The target is an XRE family transcriptional regulator from the Terrabacteria group, possibly a single domain of it.

Target sequence: MDARVKAFGMRVRYFRKLLGISQDDLAEKAGMHRTYIGAIERGERNVSLLNILRLADALEIKVKELFNVDID

Starting binder sequence: SFEKTLRKETSKLVNKMPSPEEKEKIRKIANEVLDIYREAKAAGEKKLSAATKKKIRKLVPERLKTIPSEKYQLDFVDIIYRARKNDQ

Folding the sequences together gives this model.
Amino acid sequence: MDARVKAFGMRVRYFRKLLGISQDDLAEKAGMHRTYIGAIERGERNVSLLNILRLADALEIKVKELFNVDID
Amino acid sequence: SFEKTLRKETSKLVNKMPSPEEKEKIRKIANEVLDIYREAKAAGEKKLSAATKKKIRKLVPERLKTIPSEKYQLDFVDIIYRARKNDQ
Repeated sequence: MDARVKAFGMRVRYFRKLLGISQDDLAEKAGMHRTYIGAIERGERNVSLLNILRLADALEIKVKELFNVDID
Repeated sequence: SFEKTLRKETSKLVNKMPSPEEKEKIRKIANEVLDIYREAKAAGEKKLSAATKKKIRKLVPERLKTIPSEKYQLDFVDIIYRARKNDQ
């Protein structure tokens, strides 16, 4: 499992929990099957560009927030 | 309750963190969230309004970016998530 895919999954989980919604709620908002959300958050899925865009919209964030974490 | 869960779980998190400076940052952030919650309750919110939830969503990432560990950031957001679910 690529560490960058795992980091992406952690970012999705971070923003989902920050928004205060369940994996089922996120799946509904994003138009995805609920099993995909769980697998994405665990870094077990290669997420298509279209699905990355859907996730950002559902999480109410800009796409860049799912990448390039600057913690300096 | 929200406050009890937030206090308890924050204490558990800071106890496992190695840096005294980062511990204090987490404690400070937790207190800021508690202040927002208390103000909402004082204003009559039985459950947090959309506006109050948005206030927390803006504050927390801004404060957490000074914590280098993405894992501890996620742990703290998870504490807020669980505390909100226990406010039922």

All structures and outcomes described here are computed predictions, and none has been tested by experiment.

Mutant 1 changes the binder's L to V at position 64 and P to M at position 68. L64, in helix 3, rests against target Y14, while loop residue P68 makes no lasting contact. This mutant is predicted to perform far worse than the parent sequence. It has no reliable binding pose, so the cause is uncertain, though valine may be too short to reach Y14.

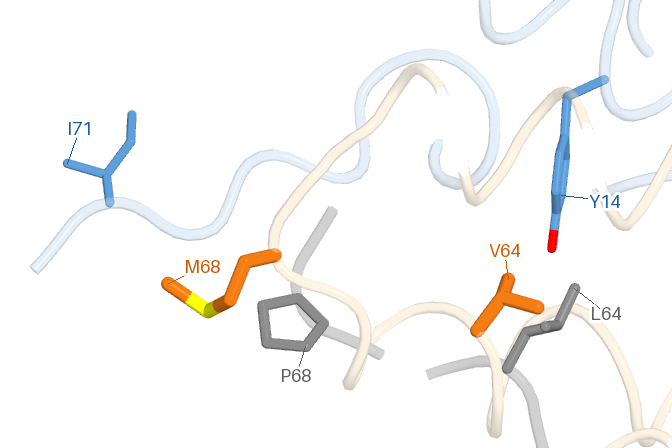
L to V at position 64 and P to M at position 68 near target Y14 and I71, with old side chains gray, new ones orange and target residues blue. In every panel, a dashed line is a polar contact in that particular model; the text goes by what most predictions agree on, which may be fewer bonds.

Mutant 2 changes I to V at position 67 and Q to L at position 73. Loop residue I67 has no consistent target contact, and Q73, in helix 4, only grazes target Y14. The pair is predicted to weaken the interaction greatly. The binder can no longer be placed with confidence, which such marginal contacts do not explain.

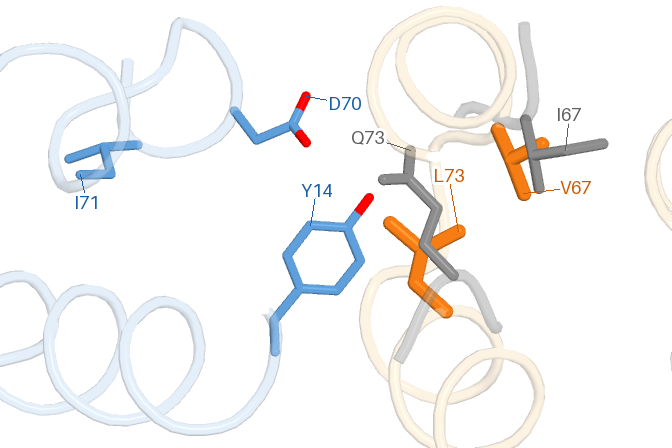
I to V at position 67 and Q to L at position 73, with target Y14, D70 and I71.

Mutant 3 changes R to V at position 57 and L to Y at position 64, both in helix 3. R57 lies against target L18 and L19 and forms a salt bridge with target E60, while L64 contacts target Y14. These substitutions yield a much looser predicted binder. No dependable pose emerges. Valine may offer too little reach and polarity, or tyrosine too much bulk.

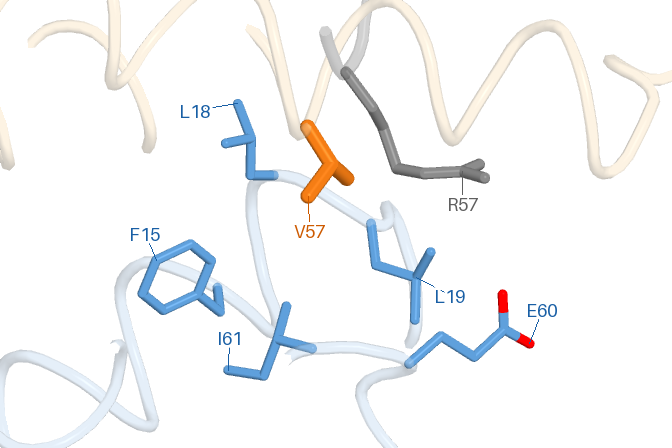
R to V at position 57, with target F15, L18, L19, E60 and I61.

Mutant 4 changes Q to N at position 73 and L to P at position 74, both in helix 4. Q73 brushes target Y14, and L74 sits against target R13 and Y14. Under these substitutions, predicted binding is far worse. The binding mode becomes uncertain. Proline lacks a backbone hydrogen bond donor and may distort the helix, although its effect is not isolated.

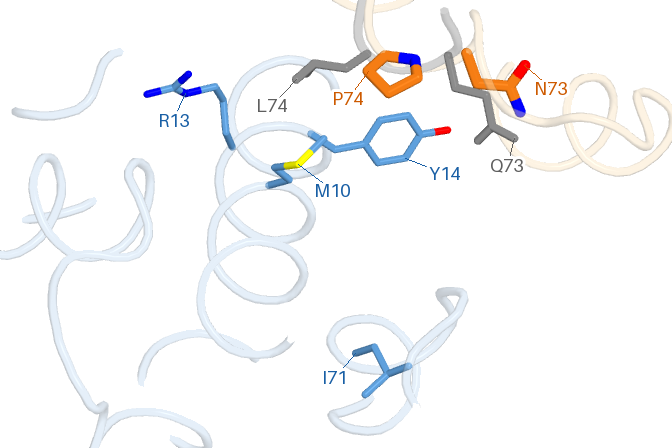
Q to N at position 73 and L to P at position 74, with target M10, R13, Y14 and I71.

Mutant 5 changes L to Y at position 74 and R to Y at position 84. L74 contacts target R13 and Y14, while R84, farther along helix 4, skims target L18, L19 and G20. The pair is predicted to make a better binder, and the mutant becomes the parent sequence. Y74 lies against target M10 and Y14, and Y84 covers target L18 and G20 while hydrogen bonding to the L18 backbone. Binder K54 takes over the salt bridge with target E60 from R57, which now hydrogen bonds to the E60 backbone and touches target I61. Binder D78 loses its packing against target K17. Both rings plausibly bury more nonpolar surface, but neither can be credited alone.

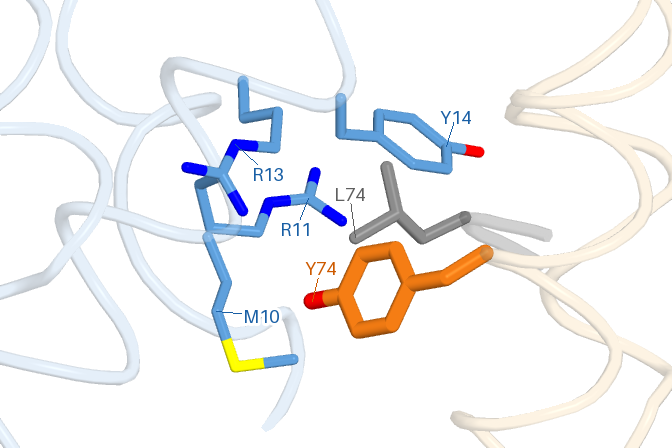
L to Y at position 74, with target M10, R11, R13 and Y14.

Mutant 6 changes Y to F at position 74 and Y to H at position 81. Y74 contacts target M10 and Y14, and Y81, also in helix 4, contacts target K17 and G20. This mutant is predicted to perform worse than the parent sequence. F74 keeps both partners, but H81 retains only K17. Binder R57 reclaims the salt bridge with target E60 from K54, giving up its backbone hydrogen bond and its contact with target I61. The smaller ring at 81 may be responsible, though the lost hydroxyl at 74 could also matter.

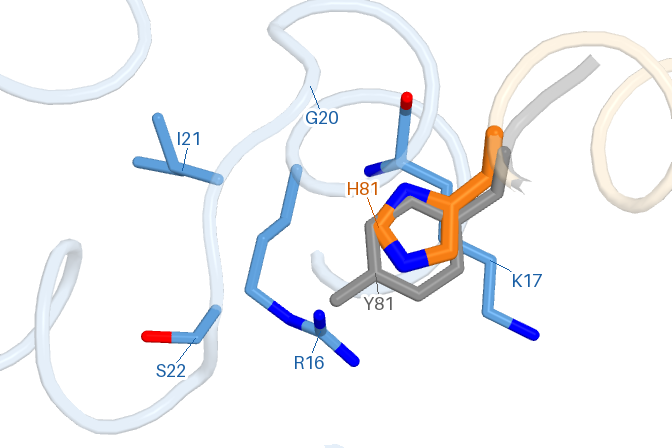
Y to H at position 81, with target R16, K17, G20, I21 and S22.

Mutant 7 changes P to V at position 61 and Y to L at position 84. P61, in helix 3, nestles against target Y14, F15 and L18, while Y84 contacts target L18 and G20 and hydrogen bonds to the L18 backbone. The pair is predicted to weaken the interaction sharply. V61 keeps Y14 and F15, and L84 keeps only G20. Binder R57 gains a hydrogen bond to the target L59 backbone but leaves target I61. Both new residues lose L18, suggesting that covering this leucine matters.

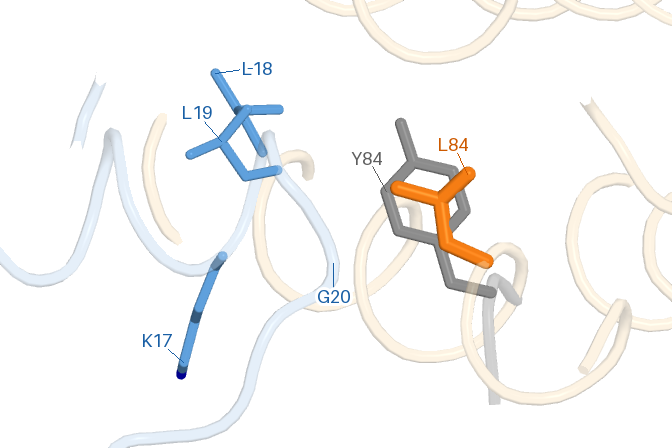
Y to L at position 84, with target K17, L18, L19 and G20.

Mutant 8 changes K to L at position 54 and V to F at position 77. K54, in helix 3, forms the salt bridge with target E60, and V77, in helix 4, contacts target Y14, K17 and L18. The result is a far looser predicted binder. L54 touches E60 without pairing with its charge, F77 loses K17, and binder P61 and L64 both lose target Y14. The bulky ring may push helix 3 away, compounding the lost salt bridge.

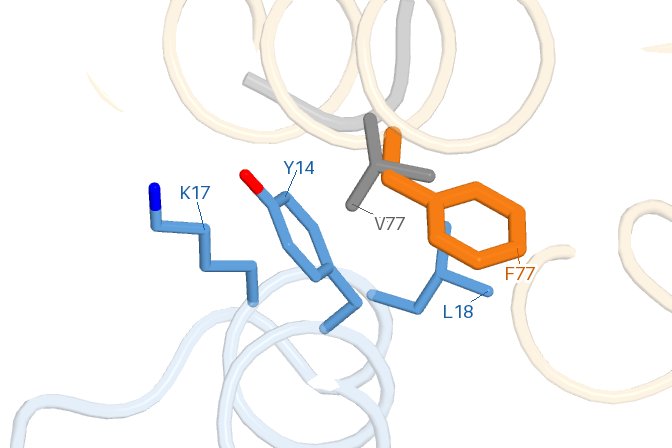
V to F at position 77, with target Y14, K17 and L18.

Mutant 9 changes V to M at position 60 and Y to E at position 81. V60, in helix 3, touches target L18, and Y81 lies over target K17 and G20. Under these substitutions, predicted binding is worse. M60 still touches L18, and E81 forms salt bridges with target R16 and K17 but leaves G20. Binder P61 loses target Y14 and L18, and R57 loses its hydrogen bond to the target E60 backbone. The new charge pairs apparently do not make up for the lost contacts.

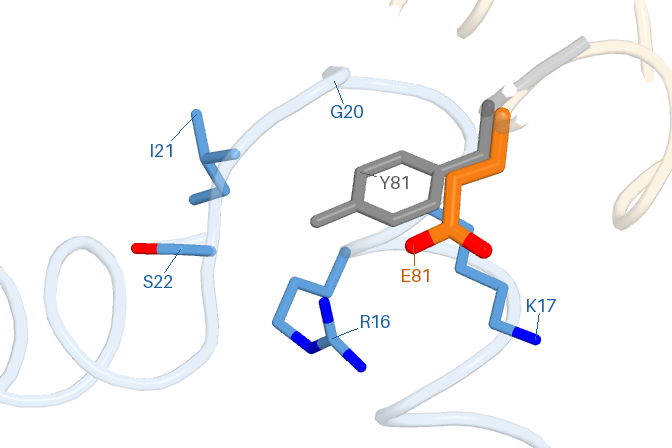
Y to E at position 81, with target R16, K17, G20, I21 and S22.

Mutant 10 changes K to Q at position 53 and L to F at position 64. K53, in helix 3, lies at the fringe of target L18, L19 and G20, and L64 contacts target Y14. The pair is predicted to leave a poorer binder than the parent sequence. Both new residues keep the same partners, so the contacts offer no explanation.

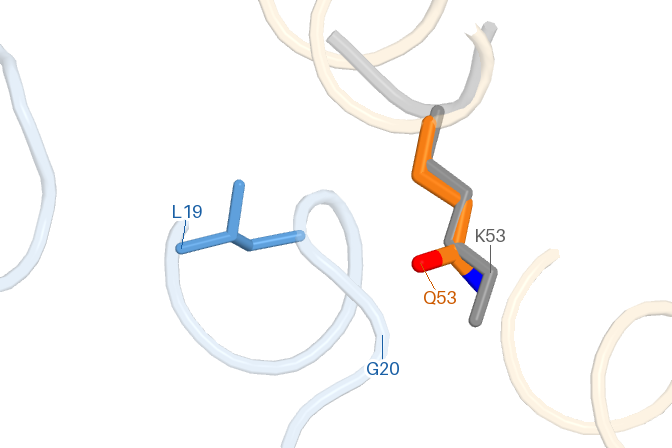
K to Q at position 53, with target L19 and G20.

Mutant 11 changes R to A at position 57 and I to E at position 80. R57 contacts target L18, L19 and I61 and hydrogen bonds to the target E60 backbone, while I80, in helix 4, touches target L18. This mutant is predicted to perform far worse than the parent sequence. Its placement on the target is unresolved. Alanine removes most of a contacting side chain and glutamate puts a charge beside L18, either of which could disrupt the nonpolar patch.

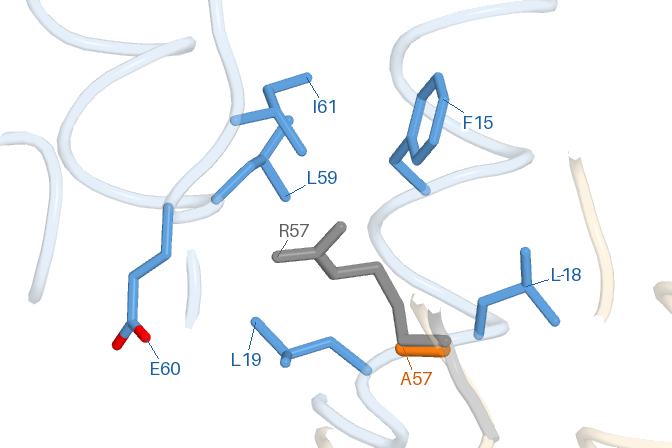
R to A at position 57, overlaid on the earlier design's pose, with target F15, L18, L19, L59, E60 and I61.

Mutant 12 changes Y to H at position 37 and E to Q at position 70. Y37, in helix 2, has no persistent target contact, and E70, in helix 4, hydrogen bonds to target N68. The pair is predicted to strengthen the interaction, and both substitutions enter the parent sequence. H37 also lacks a stable contact, and Q70 only grazes target V69 and D70. The contacts do not explain the gain, although removing a negative charge near target D70 may relieve repulsion.

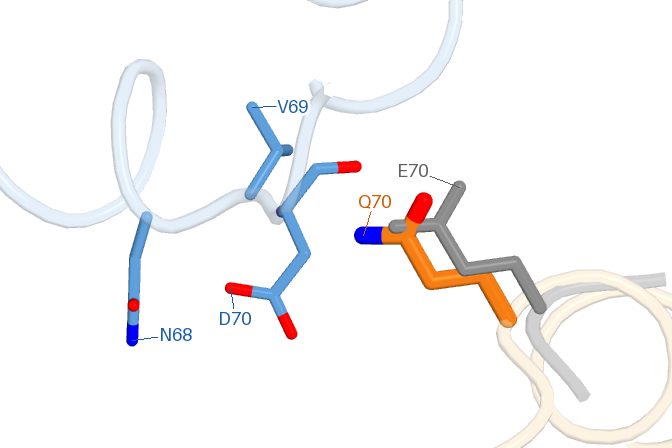
E to Q at position 70, with target N68, V69 and D70.

Mutant 13 changes only Y to S at position 74, where the tyrosine lies against target M10 and Y14. This substitution yields a looser predicted binder. S74 makes no sustained contact with the target, suggesting that a hydroxyl is insufficient without a large side chain to cover these residues.

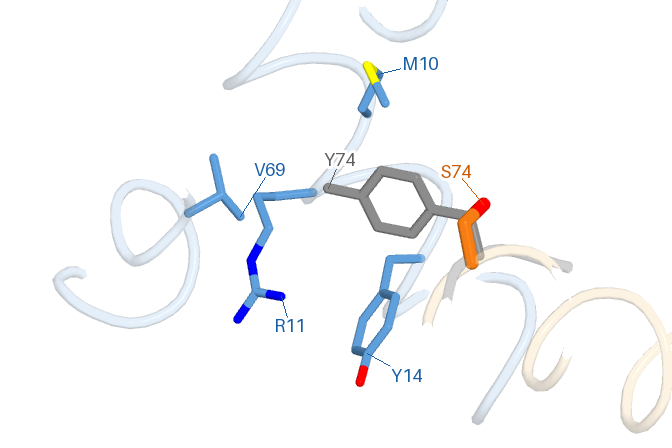
Y to S at position 74, with target M10, R11, Y14 and V69.

Mutant 14 changes L to P at position 64 and Y to W at position 84. L64 contacts target Y14, and Y84 covers target L18 and G20 and hydrogen bonds to the L18 backbone. Under these substitutions, predicted binding is much worse. No trustworthy pose is found. Proline may disturb helix 3, and tryptophan may fit poorly where the tyrosine hydroxyl presumably meets the target backbone.

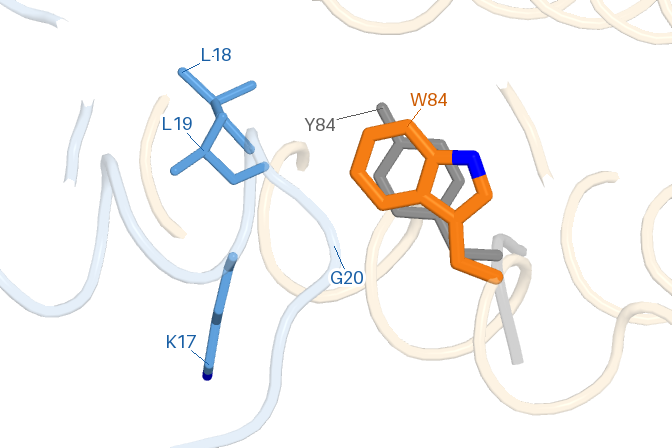
Y to W at position 84, with target K17, L18, L19 and G20.

Mutant 15 changes only R to H at position 57. Here R57 contacts target F15, L18, L19 and I61 and hydrogen bonds to the target E60 backbone. The substitution is predicted to make a better binder and is carried into the parent sequence. H57 lies against target L18, L19 and E60 and hydrogen bonds to the target L59 backbone. A compact polar ring may supply packing and a hydrogen bond with less flexibility to give up than arginine.

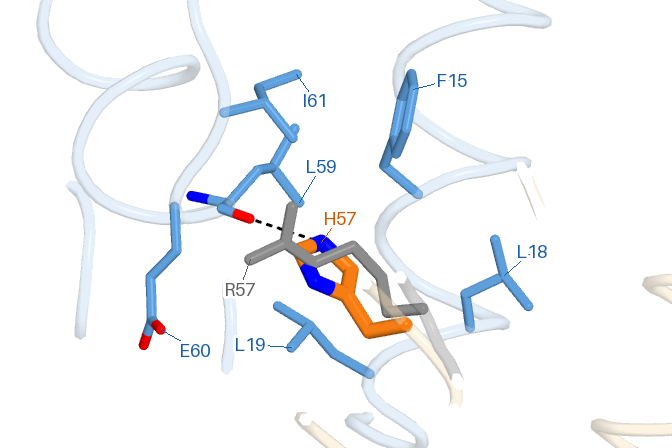
R to H at position 57, with target F15, L18, L19, L59, E60 and I61.

Mutant 16 changes K to H at position 54 and V to F at position 77. K54 lies against target E60 and forms a salt bridge with it, while V77 contacts target Y14 and L18. This mutant is predicted to perform far worse than the parent sequence. Its pose cannot be assigned reliably. As in mutant 8, phenylalanine at 77 accompanies the loss of K54, so crowding and a missing salt bridge remain inseparable explanations.

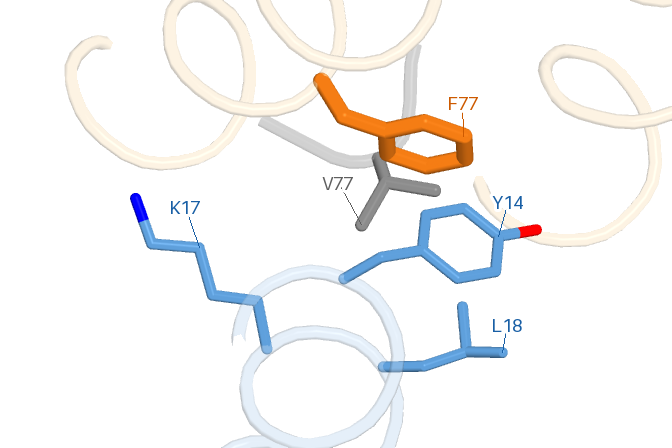
V to F at position 77, with target Y14, K17 and L18.

The best design is mutant 15, which has a confidently modelled interface and is predicted to bind far better than the starting binder. It carries Y to H at position 37, R to H at position 57, E to Q at position 70, and L to Y and R to Y at positions 74 and 84.

Final binder sequence: SFEKTLRKETSKLVNKMPSPEEKEKIRKIANEVLDIHREAKAAGEKKLSAATKKKIHKLVPERLKTIPSQKYQYDFVDIIYRAYKNDQ

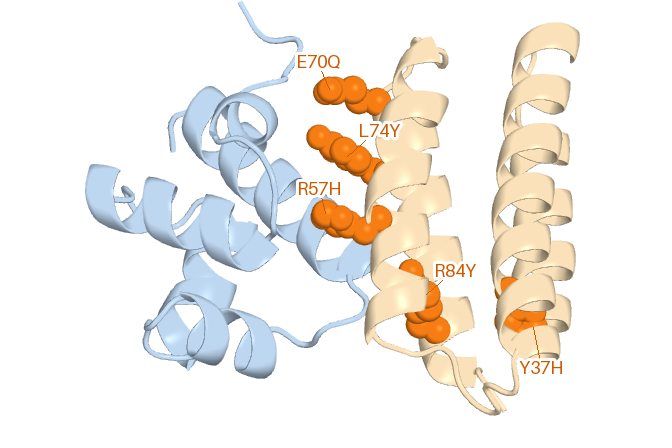
The final complex, with the target pale blue, the binder pale orange and side chains that differ from the start as orange spheres.

The predictions favor a binder whose helices 3 and 4 cover target Y14 and L18 with modestly sized nonpolar side chains: V60, P61, L64, V77 and I80. Around these, they favor tyrosines at 74 against target M10 and Y14, at 81 over target K17 and G20 with a hydrogen bond to R16, and at 84 against target L18 and its backbone. Polar residues complete the modelled interface. Binder H57 and Q70 hydrogen bond to the backbones of target L59 and N68, respectively, while binder K54 pairs with target E60 and binder D78 with target K17.

The predictions disfavor serine at 74. Less certainly, because these substitutions come only in pairs, they also disfavor small nonpolar residues at 57, added bulk at 60 or 77, new prolines in the contacting helices, a negative charge at 80, and replacement of K54, P61, L64, Y81 or Y84.